# Side-chain replacements in a minibinder against KdsD

The starting design is an 88-residue helical minibinder against arabinose 5-phosphate isomerase KdsD from Burkholderiales. All structures here are computed, and every effect on binding is judged from those models rather than measured.

Target sequence: MGRRLLTHVRDVMRRGVDVPQVAQDVSSVALMREMSAKGLGCSAVVNASGELVGIFTDGDLRRCVEAGVDLRSRTAQDVMHARPLTIKPDLLAVAAARMMEEHGITAVLVADDNQRLQGVVHIRDLMRAKVI

Starting design: EAEEEIDELVLRINAALKEIRKAMRGMDAEDLVRLYKRLKKMREEMAERIEEADDDEAEFIEILITLLFNELEAIIEEAIEEARDDEE

Here is the predicted structure of the unmutated complex.
């Protein structure tokens, strides 16, 4: 067992340009481009004020394709899920692992009390840090 | 016309990936590993064909196909781990 019980979310999260994110008014194609470039299976969606307003995942993309949605004519706001699940940077990293297991997800967005996107934690980051 | 061919290609790929998702149900770990290897080879072949295309829609299709394959590969990897855990 190599778990680090005192590691915090902020210590393992990806930051800055490594965080997949787009503005809510960009095209779905631009959203897909961001998802592909960052390689985490998702992207956050932020508003003009920089507040986190949504998330879009590769599973969501598959469902859009299956439903015949014309992604070329949509925006990130049109396809995102509002009120994304988040974790605060001050929590212990093991709490992120529990959240991922509980909700069946592999990445969790990190946001502060003002709904400002701070980062993202992927399950591989937790494994690399020996939290899990 | 070229746009129509690309749209048909996307639909055929998505349908094939959907059939792969159905077929993996009930497979053991060995079969899932074989499926995973064949999926990666199919992905490489599709990437080469799309890269050879020279039109404005090629980037969109490349990104779309990449994301669809990424999801399916992750699902198969998870299924392999589950199949191995059940055997222990």
């Amino acid at each position: 067992m190599g778990r680090r019980l005192l590691t915090h979310v902020r210590d393992v999260m990806r930051r800055g340009v490594d965080v997949p994110q787009v503005a809510q008014d960009v095209s779905s194609v631009a959203l897909m481009r961001e998802m592909s470039a960052k390689g985490l299976g998702c992207s956050a969606v932020v508003n003009a004020s920089g507040e986190l307003v949504g998330i879009f995942t590769d599973g969501d993309l598959r469902r859009c394709v299956e439903a015949g949605v014309d992604l070329r004519s949509r925006t990130a706001q049109d396809v995102m899920h509002a009120r994304p699940l988040t974790i605060k940077p001050d929590l212990l990293a093991v709490a992120a692992a529990r959240m991922m297991e509980e909700h069946g997800i592999t990445a969790v967005l990190v946001a502060d009390d003002n709904q400002r996107l701070q980062g993202v934690v992927h399950i591989r980051d937790l494994m690399r840090a020996k939290v899990i | 016309e070229a746009e129509e061919e690309i749209d048909e290609l996307v639909l055929r790929i998505n349908a094939a990936l959907k059939e792969i998702r159905k077929a993996m149900r009930g497979m053991d770990a060995e079969d899932l590993v074989r499926l995973y290897k064949r999926l990666k080879k199919m992905r490489e072949e599709m990437a080469e064909r799309i890269e050879e295309a020279d039109d404005d829609e090629a980037e969109f299709i490349e990104i779309l196909i990449t994301l669809l394959f990424n999801e399916l590969e992750a699902i198969i990897e998870e299924a392999i781990e589950e199949a191995r855990d059940d055997e222990e």

The binder's third helix lays Phe60, Ile63, Leu64 and Leu67 across a largely nonpolar target patch around Met32 and Leu61, while Leu68 rests against target Arg62. Around them, binder Asp7 and Glu57 form salt bridges with target Arg72, Glu59 with target Arg33, and Glu71 with target Arg62. From the first helix, Asn14 touches target Val65 and Arg21 lies against target Arg62.

Each trial modifies the best design so far, called the reference, and is compared with it.

## Trial 1: L67Y and E71H

L67Y with E71H is predicted to impair binding severely, and no reliable complex emerges. In the reference, binder Leu67 fits among target Met32, Met35, Ser36 and Leu61, and Glu71 pairs with target Arg62. Tyrosine may be too bulky, and histidine lacks the negative charge, but their effects cannot be separated.

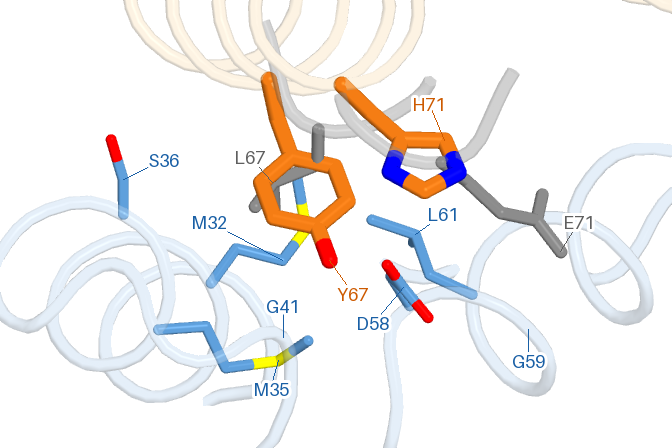
L67Y and E71H near target Met32, Ser36, Asp58 and Leu61, with old side chains gray, new ones orange and target residues blue. In every panel, a dashed line is a polar contact in that particular model; the text counts only contacts that most of the models share.

## Trial 2: K18R and A74R

Computed binding goes up with K18R and A74R. Neither binder position had a steady contact before. Now Arg74, on the third helix, forms a salt bridge with target Asp58, Arg18 on the first grazes target Glu66, and binder Glu71 gains contact with target Gly59. Long cationic side chains plausibly suit these acidic residues. This design becomes the reference.

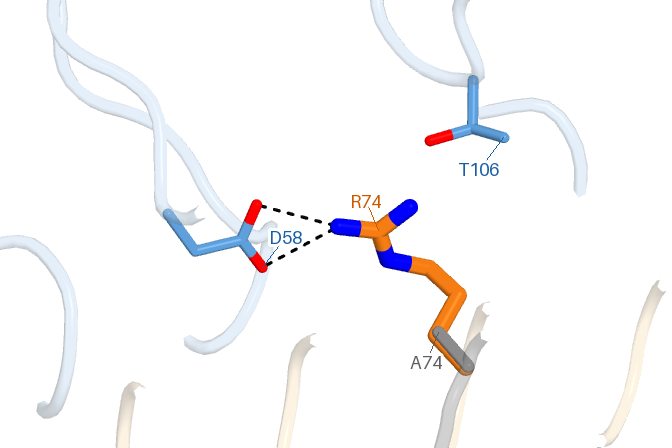
A74R beside target Asp58 and Thr106.

## Trial 3: N14I and A53L

Together, N14I and A53L are predicted to improve binding. Binder Ile14 meets target Val65 as asparagine did, but offers it a nonpolar surface. Loop position 53 has no steady target contact with either side chain, so Ile14 is the likelier contributor, though it is not tested alone. Both replacements carry forward into the new reference.

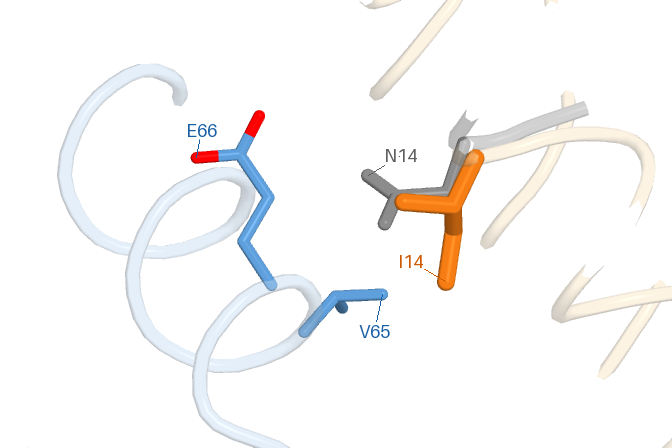
N14I beside target Val65 and Glu66.

## Trial 4: D7H and E71S

With D7H and E71S, computed binding drops sharply. Binder His7 loses the aspartate's salt bridge with target Arg72. Ser71 still touches target Asp58 but gives up the bridge to target Arg62. Losing these charge pairs seems to outweigh any relief from moving Glu71's negative charge away from Asp58.

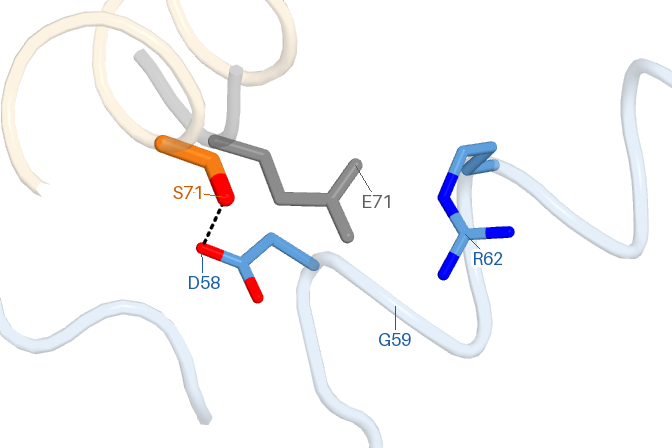
E71S near target Asp58, Gly59 and Arg62.

## Trial 5: I63R and L67K

I63R and L67K are predicted to impair binding greatly, leaving the binder's placement uncertain. Binder Ile63 and Leu67 both covered target Met32. The replacements would probably bury charge on that nonpolar surface, with Arg63 also facing the like charge of target Arg33.

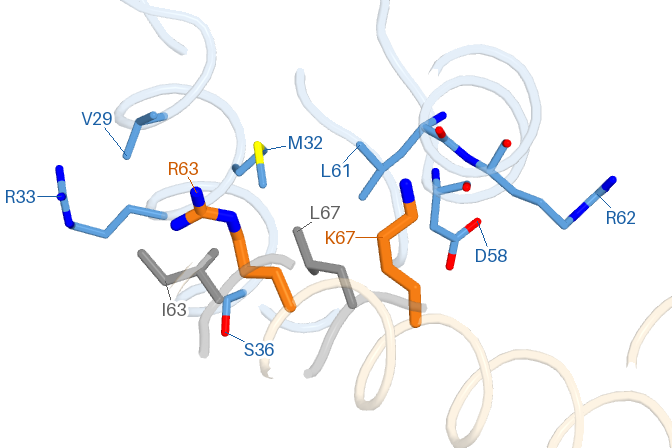
I63R and L67K laid onto the reference pose, near target Met32, Arg33, Ser36 and Leu61.

## Trial 6: D56S and I63L

Computed binding is essentially unchanged by D56S and I63L. Binder Leu63 rests on target Met32 and Arg33 just as isoleucine does, suggesting that either aliphatic shape serves. Position 56 makes no lasting target contact before or after. The reference stays.

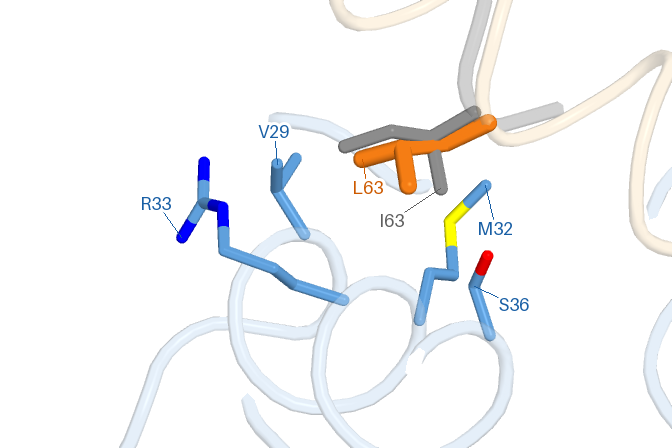
I63L among target Val29, Met32, Arg33 and Ser36.

## Trial 7: E3P and E82F

E3P and E82F leave predicted binding about where it was. These positions lie near opposite ends of the binder, and neither the glutamates nor their replacements engage the target. Neither is kept.

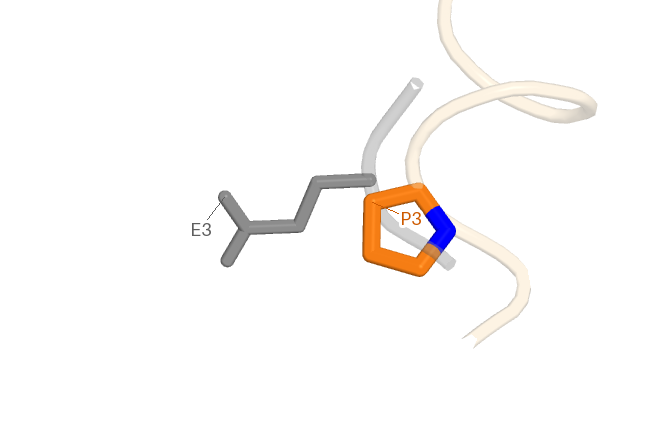
E3P, with no target residue close enough to draw.

## Trial 8: R34E and D55P

R34E with D55P makes no appreciable difference to computed binding. The charge reversal is on the binder's second helix and the proline is at the start of its third. Both positions stay clear of the target, which likely explains the tolerance. The reference is retained.

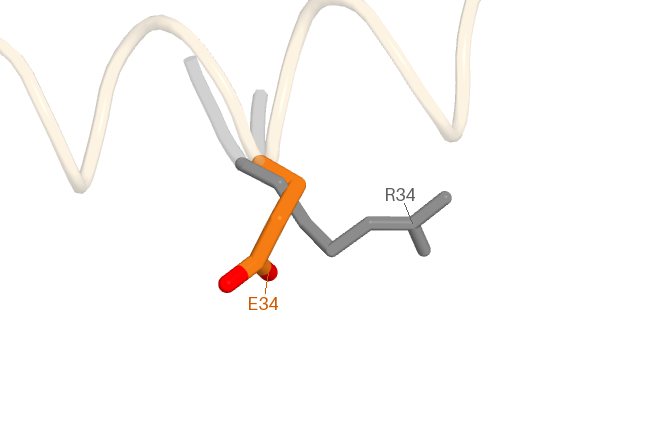
R34E, with no target residue near enough to show.

## Trial 9: R21A and F60L

Computed binding falls steeply under R21A and F60L, and the model finds no dependable placement. Binder Phe60 spanned target Val29, Met32 and Arg72, while Arg21 leaned on target Arg62. Both side chains shrink, so lost packing is a plausible cause.

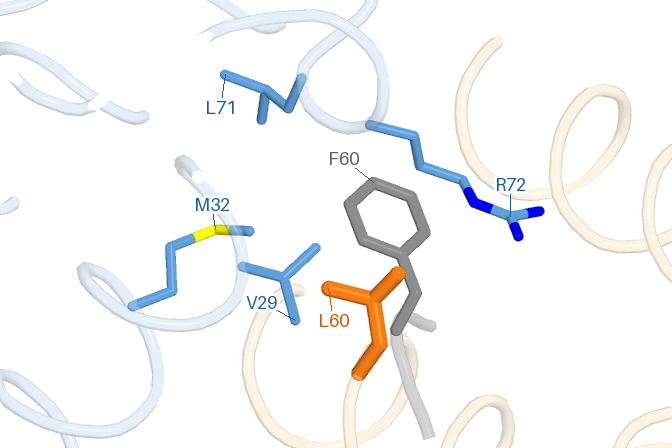
F60L near target Val29, Met32, Leu71 and Arg72.

## Trial 10: R21E and E59R

The charge reversals R21E and E59R are predicted to impair binding heavily. Binder Glu21 might have paired with target Arg62, but makes no steady contact and forfeits the arginine's packing. Binder Arg59 turns the salt bridge with target Arg33 into a meeting of positive charges, which is likely costly.

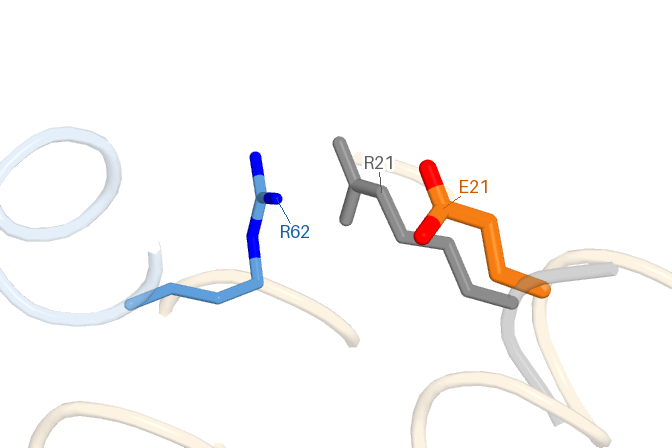
R21E near target Arg62.

## Trial 11: E71A and E78Y

E71A and E78Y bring computed binding down. Binder Ala71 keeps contact with target Asp58 but loses Arg62, and Tyr78 drops the glutamate's faint contact with target Thr106. Binder Ile14 picks up target Glu66, apparently too little to offset the missing salt bridge.

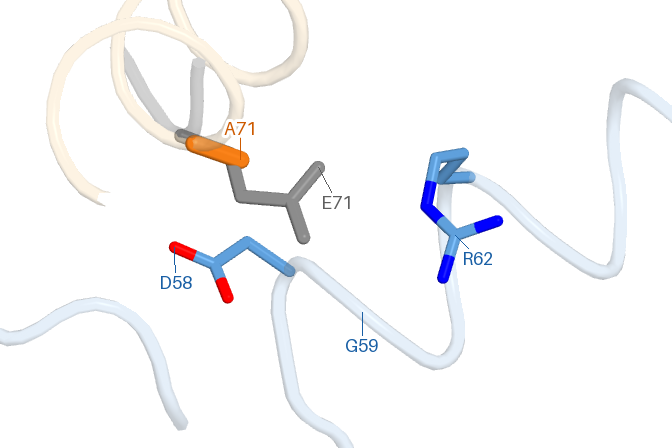
E71A near target Asp58, Gly59 and Arg62.

## Trial 12: R18K and R21Y

Predicted binding weakens with R18K and R21Y. In the current reference, binder Arg18 forms a salt bridge with target Glu66, whereas Lys18 only rests against it. Binder Tyr21 loses contact with target Arg62, and Glu71 no longer packs against that arginine. Although binder Ile14 gains contact with Glu66, this edge of the interface seems looser.

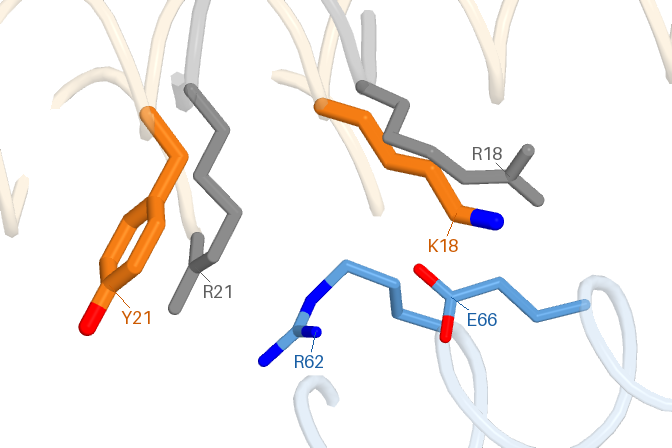
R18K and R21Y near target Arg62 and Glu66.

## Trial 13: F60L and L68Q

F60L combined with L68Q is predicted to impair binding strongly. Binder Leu60 retains the ring's partners, target Val29, Met32 and Arg72, but neighboring Leu64 loses target Met32. Binder Gln68 keeps target Arg62 while losing Leu68's contact with target Leu61. A smaller side chain and a more polar one probably leave the nonpolar patch less well covered.

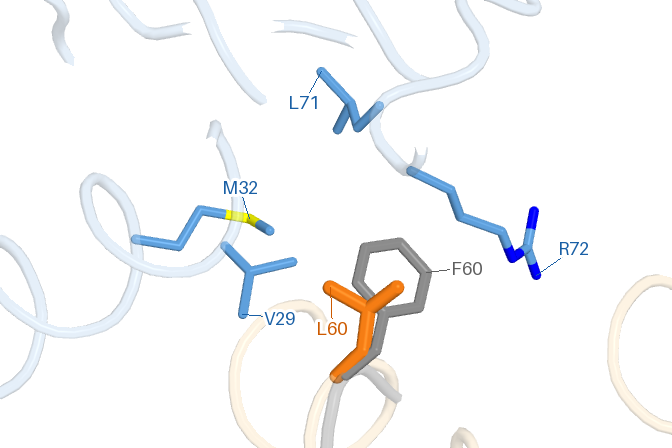
F60L beside target Val29, Met32, Leu71 and Arg72.

## Trial 14: L67F and R74S

A large drop in computed binding follows L67F and R74S. Binder Phe67 leaves target Met32, Met35 and Ser36 and lies against Asp58, Leu61 and Arg62. Binder Leu64 loses target Leu61 and Leu68 loses target Arg62, as though the ring disturbs the helix's fit. Ser74 also gives up the salt bridge with target Asp58.

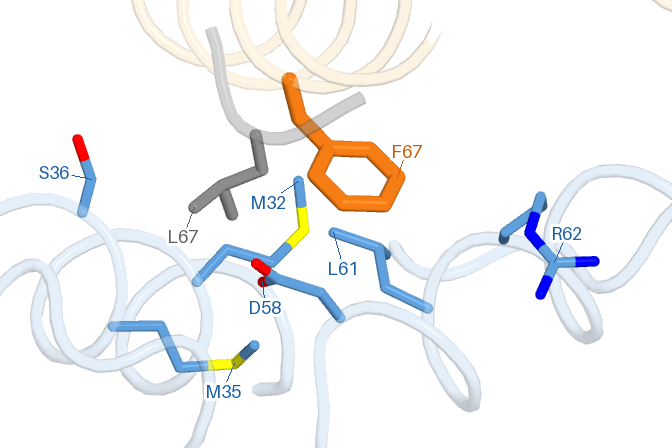
L67F among target Met32, Met35, Ser36, Asp58, Leu61 and Arg62.

## Trial 15: R18K and E71S

Computed binding goes down with R18K and E71S. Binder Lys18 only brushes target Glu66 and Ser71 touches just target Asp58, so the salt bridges to target Glu66 and Arg62 are gone. The decline is milder than when E71S accompanies D7H, hinting that D7H costs more than R18K.

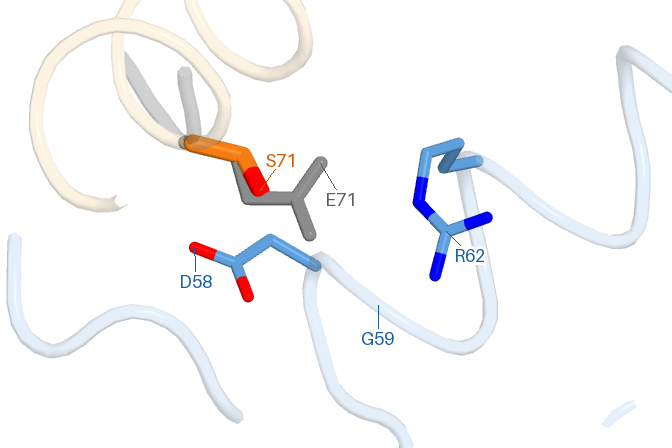
E71S beside target Asp58, Gly59 and Arg62.

## Trial 16: E59N and R74T

E59N and R74T are predicted to impair binding greatly. Binder Asn59 keeps only a glancing contact with target Arg33, and Thr74 has no steady partner in place of target Asp58. Neutral polar side chains apparently cannot stand in for the salt bridges that flank the third helix's nonpolar face.

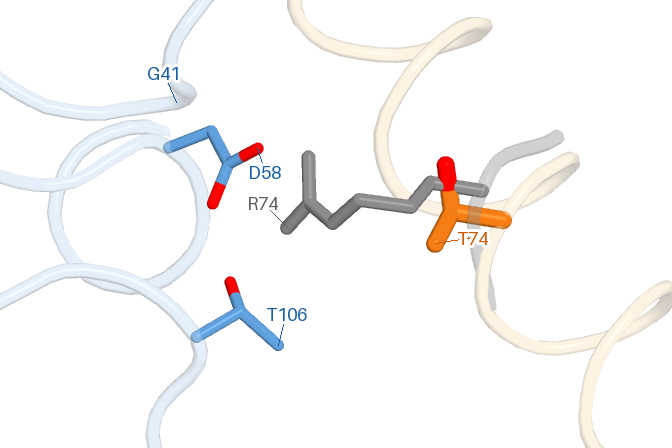
R74T near target Gly41, Asp58 and Thr106.

## Trial 17: E59T and E71D

Under E59T and E71D, computed binding falls far and the binder's position becomes uncertain. Threonine removes the charge that paired with target Arg33. Aspartate keeps Glu71's charge but may be too short to reach target Arg62, although the model cannot confirm this.

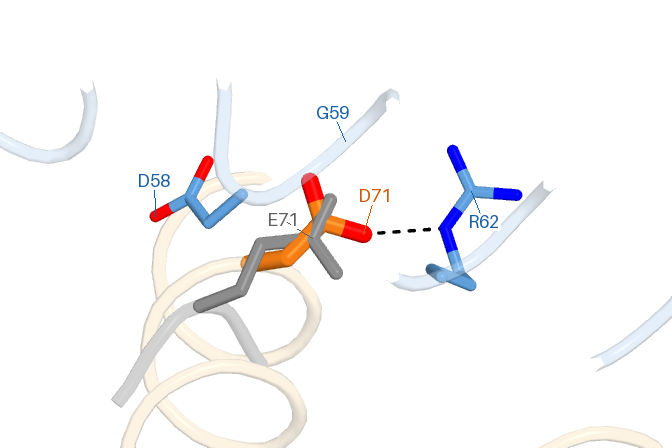
E71D near target Asp58, Gly59 and Arg62.

## Trial 18: R21H and R74Q

R21H with R74Q sends computed binding sharply down. Binder His21 packs against target Arg62 and hydrogen-bonds to it without the former like-charge pairing, and Leu68 gains target Val65. Binder Gln74, however, loses target Asp58. That salt bridge is the likelier cause, since every variant giving it up fares much worse, though always alongside another replacement.

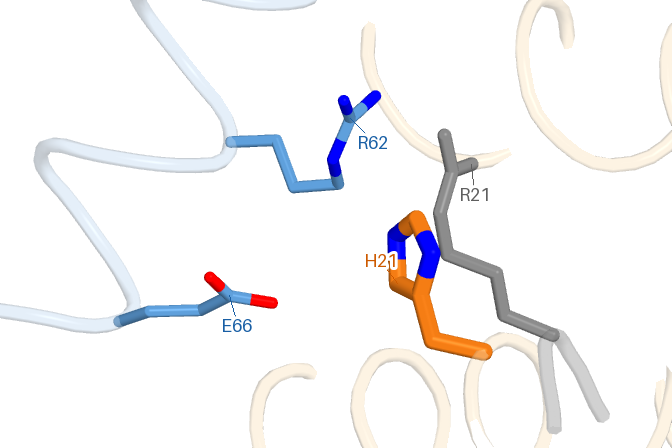
R21H near target Arg62 and Glu66.

## The best design

The best design is the one from trial 3, carrying N14I, K18R, A53L and A74R. Its interface is confidently modelled, and its predicted binding is far better than the starting design's.

Final sequence: EAEEEIDELVLRIIAALREIRKAMRGMDAEDLVRLYKRLKKMREEMAERIEELDDDEAEFIEILITLLFNELERIIEEAIEEARDDEE

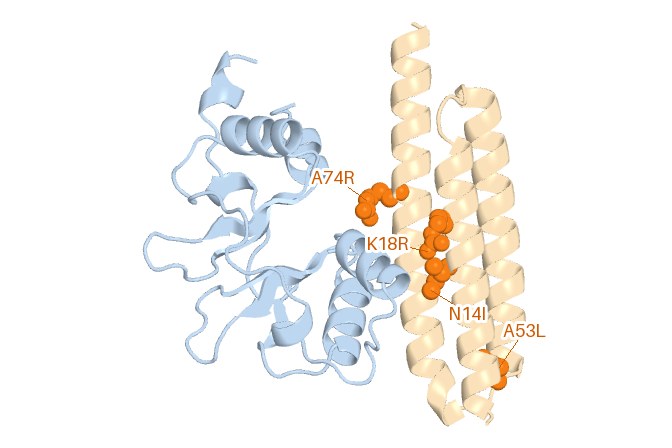
The whole final complex, with the target pale blue, the binder pale orange and side chains that differ from the start as orange spheres.

## What this target wants

Because replacements come in pairs, each position's preference is an inference. The predictions favor a nonpolar face on the binder's third helix over target Val29, Met32, Met35 and Leu61: phenylalanine at 60, isoleucine or leucine at 63, and leucine at 64, 67 and 68. On the first helix, isoleucine at 14 appears to suit target Val65.

Around that face, they favor complementary charges with enough reach. Binder Asp7 and Glu57 pair with target Arg72, Glu59 with target Arg33, and Glu71 with target Arg62, while binder Arg18 and Arg74 meet target Glu66 and Asp58. Binder Arg21 and Glu71 each sit near a like charge, yet no variant replacing either does better.

The predictions argue against charge in the nonpolar face, aromatic rings at 67, a smaller residue at 60, a polar one at 68, and shortening, neutralizing or reversing the salt-bridge partners. The replacements tried at binder positions 3, 34, 55, 56 and 82, which have no steady target contact, make little computed difference.